The target is the bacterial molybdopterin synthase sulfur carrier subunit: MKVNVLAFGIAKEIVGGSTVEVELTSDATVGELRAELEEQYPRLAQLASFMIAVNNEYAVADNALQQRDEIAIIPPVSGG

The starting antibody Fv, numbered sequentially along its heavy (H:) and light (L:) chains, with target residues left unprefixed below: VH: EVKLHQSGAELVNPGASVKISCKAPGYDVSLFLLEWVKQRPGHGLEWIGEIFALNGYLNYNEKFKDKATFTADTSSNTAYMQLSSLTSDDSAVYYCAKAGSGYWGQGTTVTVSS VL: DIELTQSPSSMYASLGERVTITCKASQDINKYLNWFQQKPGKSPKTLIYHNDKLVDGVPSRFSGSGSGQDYSLIISSLEFEDMGIYYCLQRFSDQHTFGGGTKLELK

Here is the predicted structure of the unmutated complex.
């Protein structure tokens, strides 16, 4: 399963664009997406408290990702 | 279903500040991305910015960086937008909205006396 | 900022007519586009999010389509209650922008 993840604020600079495509298993969770993003982009792991928003809402690690979901990386502080 | 309730109309003097509240009864206002929007009479919609209070995310339209300040109070489950240094151009209806497929507040009319 | 140009700026249509409203972005926005309806004297209402995802409770006669820079809102069969102003919004850039609106009036 390929998902597009929208990157807000400083996350855009870290991933190198407004979106990043991530390959996941067909039954992946938010936690698995977070782990994959941190592996590919170690600077994301350095952002204490960045979040994965699913359909513009907070999502816990065990939440399953669906094909129709809008997914975003929400940094803890917007670049000023 | 998220319903947003905003504070009432404000009549204010030029140079003053106003603070508009937005409540989400039945939902934690910190757990979703909240938008703020301006609509002047006879004009379209203008995006002011957004807040994701859970982790402190703030994002302002560059035009409003020196005009608007977003906060949230978790103890009262209320989000706020403060508008500062008011001029006649700030006379408008202001909305809060839950991002994406969410609902809009009923709007708060701000009138800056001339 | 990403500019959204809505067309037409206003239009008349008859009951039962298929209505198409367009939103053209100044760059590729990868389907990060929402549609809103505002009836006179009311708050805006979200109709469509993420290009083609119908919000729960919105009538199925509404649909969205598009990709790249070119997006459309379609009303398959116009009803009297559909009169108002329609706005698009892009959320691809973290500097989100609205289109100028399309006023839809009964012929």
């Amino acid at each position: 399963m390929k998902v597009n993840v929208l990157a807000f604020g400083i996350a855009k600079e870290i991933v190198g664009g407004s979106t990043v495509e991530v390959e996941l298993t067909s039954d992946a969770t938010v936690g698995e997406l977070r782990a994959e993003l941190e592996e590919q982009y170690p600077r994301l792991a350095q952002l204490a408290s960045f979040m994965i928003a699913v359909n513009n809402e907070y999502a816990v690690a065990d939440n399953a990702l669906q094909q129709r979901d809008e997914i975003a990386i929400i940094p803890p502080v917007s670049g000023g | 279903e998220v319903k947003l309730h905003q504070s009432g109309a404000e009549l204010v003097n030029p140079g003053a500040s106003v603070k508009i509240s937005c409540k989400a009864p039945g939902y934690d206002v910190s757990l979703f991305l909240l938008e703020w929007v301006k609509q002047r009479p006879g004009h379209g919609l203008e995006w002011i910015g957004e807040i994701f209070a859970l982790n402190g995310y703030l994002n302002y339209n560059e035009k409003f960086k020196d005009k608007a300040t977003f906060t949230a109070d978790t103890s009262s489950n209320t989000a706020y937008m403060q508008l500062s240094s008011l001029t006649s151009d700030d006379s408008a209806v202001y909305y809060c909205a839950k991002a994406g497929s969410g609902y809009w507040g009923q709007g708060t009319t701000v009138t800056v006396s001339s | 900022d990403i500019e959204l140009t809505q067309s037409p700026s206003s239009m008349y249509a008859s009951l039962g007519e298929r209505v198409t409203i367009t939103c053209k972005a100044s760059q590729d926005i990868n389907k990060y586009l929402n549609w809103f309806q505002q009836k006179p004297g009311k708050s805006p209402k979200t109709l469509i999010y993420h290009n083609d995802k119908l919000v729960d409770g919105v009538p199925s006669r509404f649909s969205g389509s598009g990709s790249g820079q070119d997006y459309s809102l379609i009303i398959s069969s116009l009803e009297f209650e559909d009169m108002g102003i329609y706005y698009c919004l892009q959320r691809f850039s973290d500097q989100h922008t609205f289109g100028g609106g399309t006023k839809l009036e009964l012929k």

All structures and binding outcomes here are computed, not measured.

## Variant 1

Q: H:L54 packs against M51 and Y58, while H:L58 has no steady contact. Would predicted binding suffer with H:L54T/H:L58Y?

A: Yes, badly, and no reliable pose emerges. Smaller, polar threonine may cover that hydrophobic patch poorly, though the tyrosine could also be responsible.

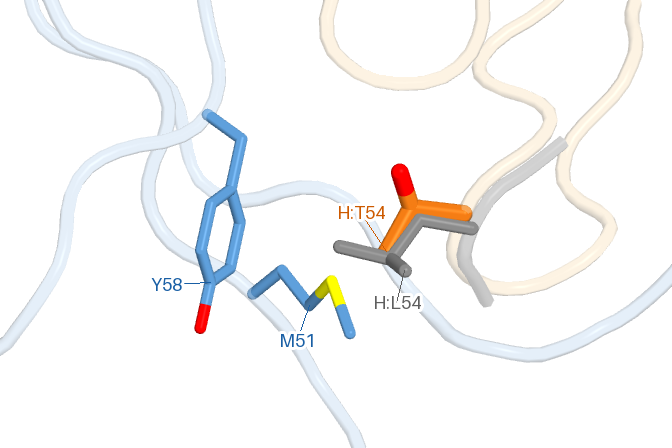
H:L54T beside M51 and Y58, with the old side chain gray, the new one orange and target residues blue. These views use one predicted model apiece and draw its polar contacts as dashes; the discussion ignores those that don't recur across predictions.

## Variant 2

Q: H:N55 touches M51 and hydrogen-bonds to the backbone of S49, I74 and P75. H:Y57 rests against F8, I74 and P75. Where does H:N55D/H:Y57F land relative to the parent sequence?

A: Far below it in predicted binding, with placement uncertain. Aspartate cannot donate side-chain hydrogen bonds to backbone carbonyls, a plausible cost alongside the lost tyrosine hydroxyl.

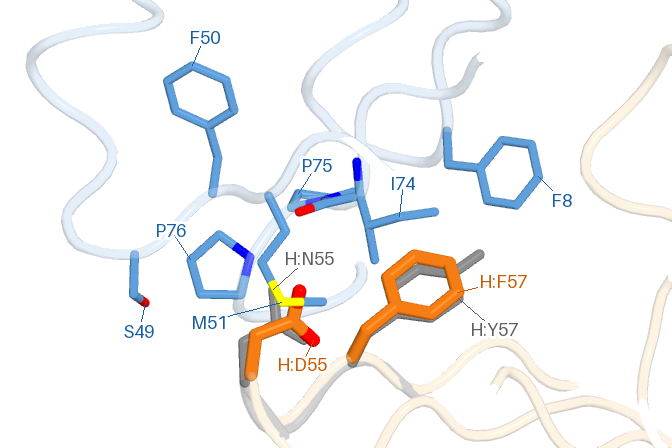
H:N55D/H:Y57F overlaid on the parent pose near F8, S49, M51, I74 and P75.

## Variant 3

Q: L:Y32 contacts L6, T19 and E70. L:D94 bonds to the G9 backbone and forms a salt bridge with K12. True or false: L:Y32F/L:D94S is predicted to bind less tightly.

A: True, much less, and without a dependable pose. Losing the charge facing K12 or the hydroxyl near E70 could explain it.

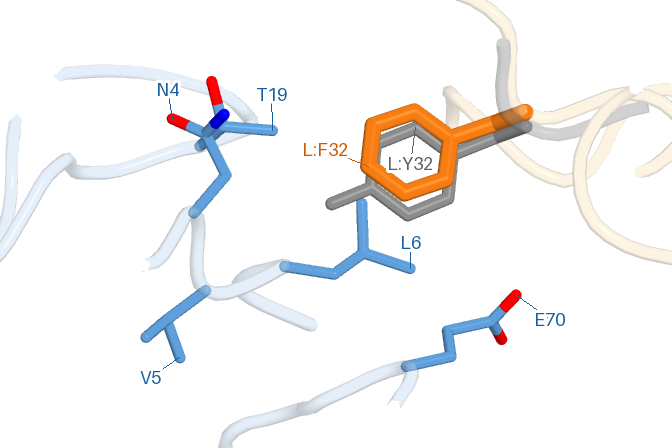
L:Y32F overlaid on the parent pose near L6, T19 and E70.

## Variant 4

Q: H:V29 has no steady contact, while L:K53 lies against R68 and bonds to its backbone. Is H:V29I/L:K53N a stronger predicted binder?

A: Yes, and it becomes the parent sequence. L:N53 hydrogen-bonds to R68, while H:I29 stays out of contact. Removing a positive charge beside arginine may help, though neither change is tested alone.

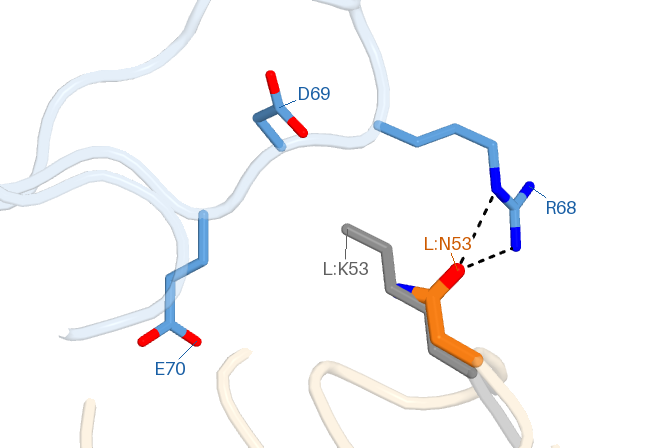
L:K53N beside R68, D69 and E70.

## Variant 5

Q: H:N55 bonds to the S49 and I74 backbone, and L:Y32 touches L6, T19 and E70. How does H:N55F/L:Y32F alter predicted binding?

A: It erodes it sharply. L:F32 keeps those contacts and adds N4. H:F55 packs against M51 and I74 but forms no hydrogen bonds, a likely cost.

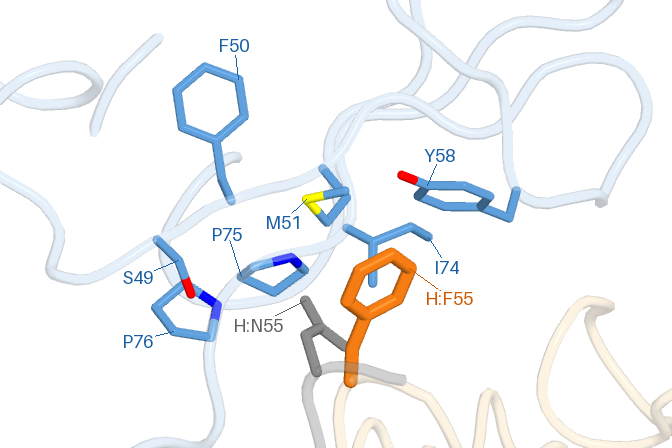
H:N55F near S49, M51 and I74.

## Variant 6

Q: H:N55 holds the same backbone bonds, and H:L58 now touches V77. Would predicted binding suffer with H:N55Y/H:L58I?

A: Yes. H:I58 gains a backbone hydrogen bond with S78, and H:Y55 meets M51, Y58 and I74. The added packing apparently fails to replace asparagine's bonds.

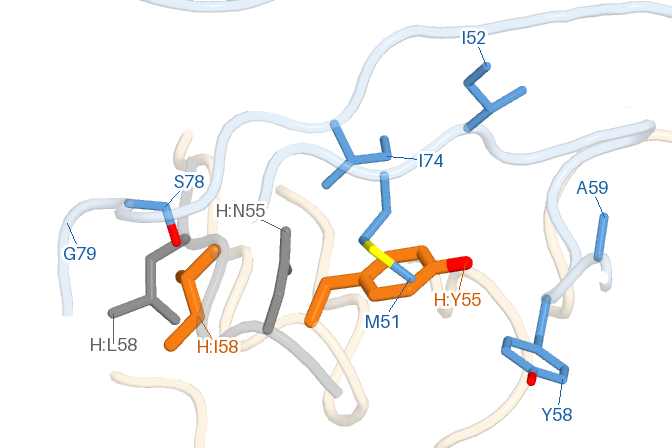
H:N55Y/H:L58I near M51, Y58, I74 and S78.

## Variant 7

Q: H:E50 only grazes F8, and L:N51 has no steady contact. Where does H:E50L/L:N51L land in predicted binding?

A: Above the parent sequence, which it replaces. Neither leucine steadily touches the target. Neighboring L:H50 gains a bond to the R68 backbone, so the effect may be indirect.

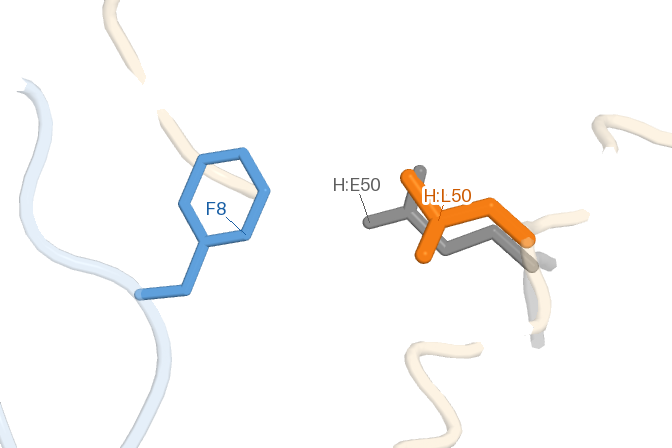
H:E50L near F8.

## Variant 8

Q: Neither H:D28 nor H:L50 steadily contacts the target. True or false: H:D28N/H:L50E is predicted to bind less tightly.

A: True. Both new residues also stay out of contact, so the contacts leave the decline unexplained.

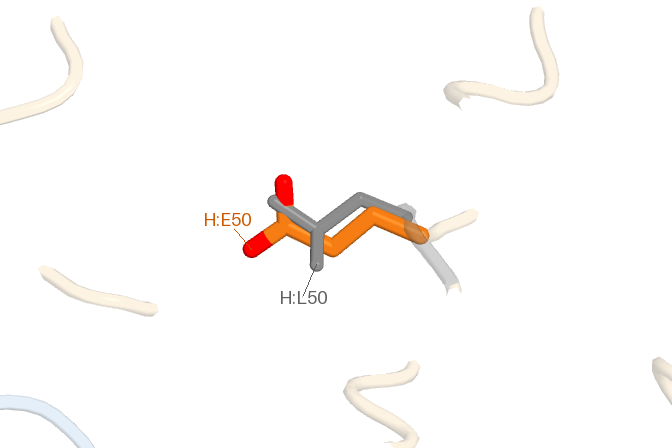
H:L50E, with no target residue close enough to draw.

## Variant 9

Q: H:L54 covers M51 and Y58, while H:N55 bonds to the I74 and P75 backbone. Is H:L54V/H:N55Y a stronger predicted binder?

A: No, it is far weaker. H:V54 loses M51, and H:Y55 bonds to the I52 and A59 backbone instead. Shorter reach and relocated hydrogen bonds may both hurt.

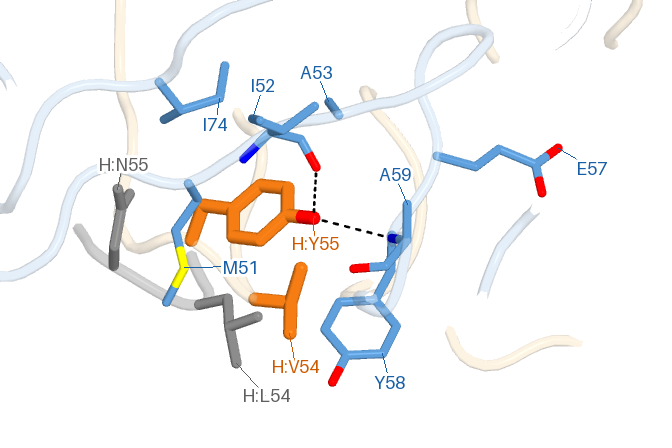
H:L54V/H:N55Y near M51, I52, Y58, A59 and I74.

## Variant 10

Q: H:L50 has no steady contact, while H:A99 touches N56 and bonds to it through its own backbone. How does H:L50E/H:A99G alter predicted binding?

A: It boosts it, giving a new parent sequence. H:E50 brushes F8, H:G99 brushes N55 and N56, and H:G100 takes over the backbone bond to N56. Glycine may let the loop settle differently. Since H:L50E also appears in the weaker variant 8, glycine is the likelier contributor, though this remains an inference.

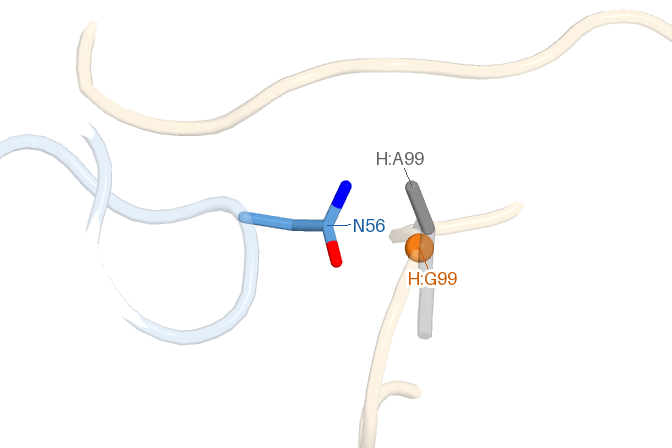
H:A99G beside N56.

## Variant 11

Q: L:R91 forms a salt bridge with E70. L:D94 forms one with K12, touches F8 and bonds to the G9 backbone. Would predicted binding suffer with L:R91K/L:D94N?

A: Yes, severely. L:K91 keeps its salt bridge and bonds to N56, but L:N94 retains only F8. That suggests aspartate's lost interactions matter.

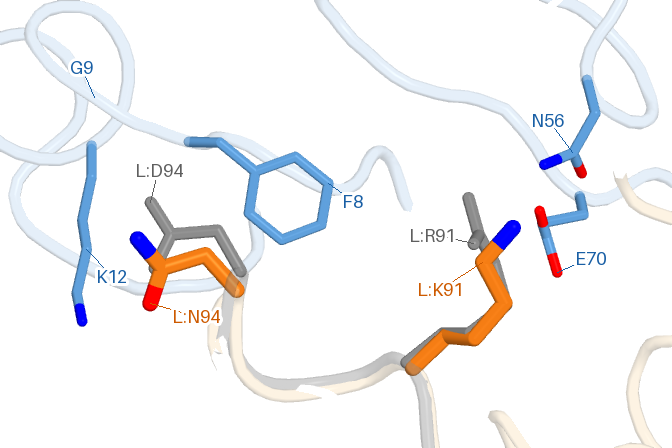
L:R91K/L:D94N near F8, G9, K12, N56 and E70.

## Variant 12

Q: H:F32 lies against E57, while H:N55 bonds to the backbone of S49, I74, P75 and V77. Where does H:F32R/H:N55W land in predicted binding?

A: Far below the parent sequence. H:R32 gains a salt bridge with E57, but H:K98 loses its own. H:W55 packs widely and keeps the I74 and P75 bonds, yet loses those to S49 and V77. Its bulk may disturb the loop, as H:L54 slips off M51.

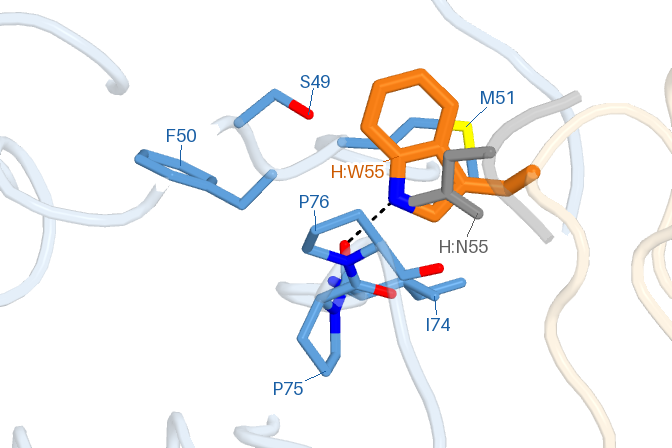
H:N55W near S49, F50, M51, I74, P75 and P76.

## Variant 13

Q: H:F52 packs against M51, Y58 and I74, and L:N53 hydrogen-bonds to R68 and its backbone. True or false: H:F52M/L:N53Q is predicted to bind less tightly.

A: True, by a wide margin. H:M52 keeps only I74, and L:Q53 loses the backbone bond. Flexible methionine probably fills this hydrophobic patch less well than a ring.

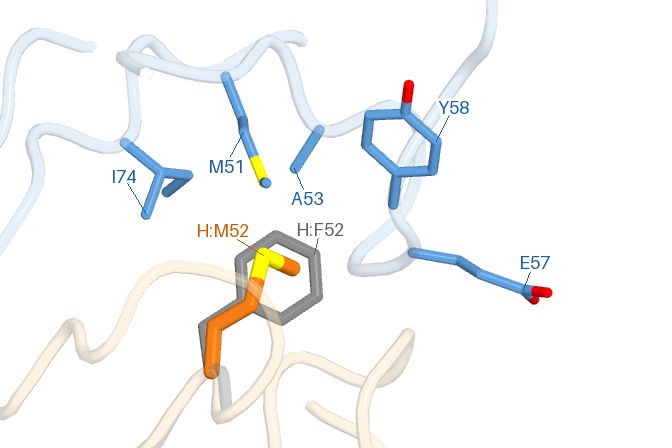
H:F52M near M51, Y58 and I74.

## Variant 14

Q: L:N53 bonds to R68, while L:D94 engages F8, G9 and K12. Is L:N53R/L:D94Q a stronger predicted binder?

A: No, it is much weaker. L:R53 trades its R68 bonds for a salt bridge with D69. L:Q94 keeps F8 and G9 but loses K12, again suggesting that the negative charge matters.

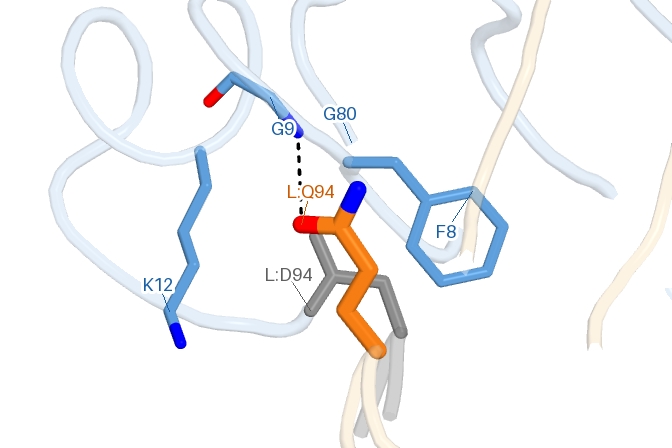
L:D94Q near F8, G9 and K12.

## Variant 15

Q: H:L31 packs against Y58 and pairs with its backbone, while H:N55 holds its network of backbone bonds. How does H:L31N/H:N55Y alter predicted binding?

A: It erodes it heavily. H:N31 preserves both Y58 interactions, but H:Y55 touches only M51, making the lost network the likelier cause.

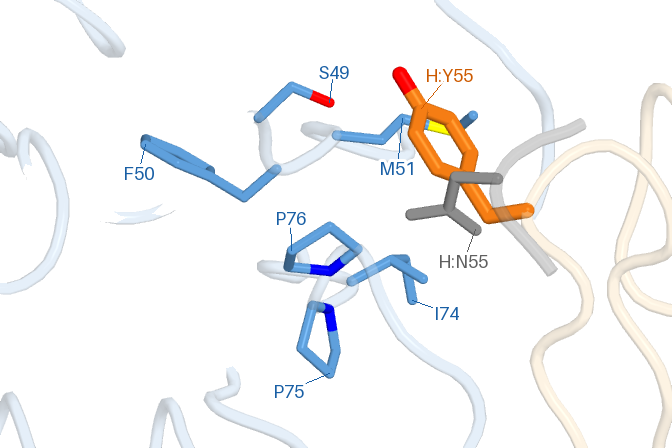
H:N55Y near S49, M51, I74 and P75.

## What the predictions favor

Variant 10 is the best overall, with far better predicted binding than the start and a confidently modelled interface. It carries H:V29I/H:A99G/L:N51L/L:K53N, with H:E50 restored.

Its sequence is: VH: EVKLHQSGAELVNPGASVKISCKAPGYDISLFLLEWVKQRPGHGLEWIGEIFALNGYLNYNEKFKDKATFTADTSSNTAYMQLSSLTSDDSAVYYCAKGGSGYWGQGTTVTVSS VL: DIELTQSPSSMYASLGERVTITCKASQDINKYLNWFQQKPGKSPKTLIYHLDNLVDGVPSRFSGSGSGQDYSLIISSLEFEDMGIYYCLQRFSDQHTFGGGTKLELK

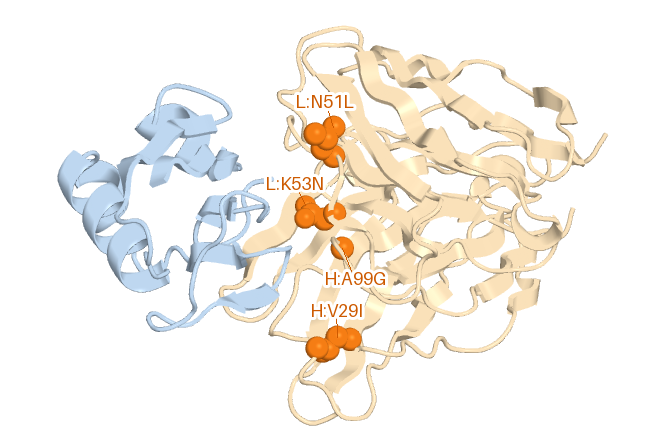
The final complex, with the target pale blue, the binder pale orange and side chains that differ from the start as orange spheres.

Because changes come in pairs, each position's preference is inferred. The predictions favor hydrophobic H:F52 and H:L54 over M51 and Y58, with H:Y57 against F8, I74 and P75. Between them, compact H:N55 bonds to exposed target backbone, and every variant replacing it fares worse.

Among polar contacts, they favor negative L:D94 facing K12, positive H:K98 and L:R91 facing E57 and E70, and short, neutral L:N53 beside R68. L:Y32 covers L6, T19 and E70. H:L31, H:L33 and H:G100 bond through their backbones to Y58 or N56, with glycine favored at H:99.

The modelled outcomes argue against aromatic or acidic residues at H:55, neutral ones at L:94, smaller ones at H:54, and giving up the ring at H:52 or the hydroxyl at L:32.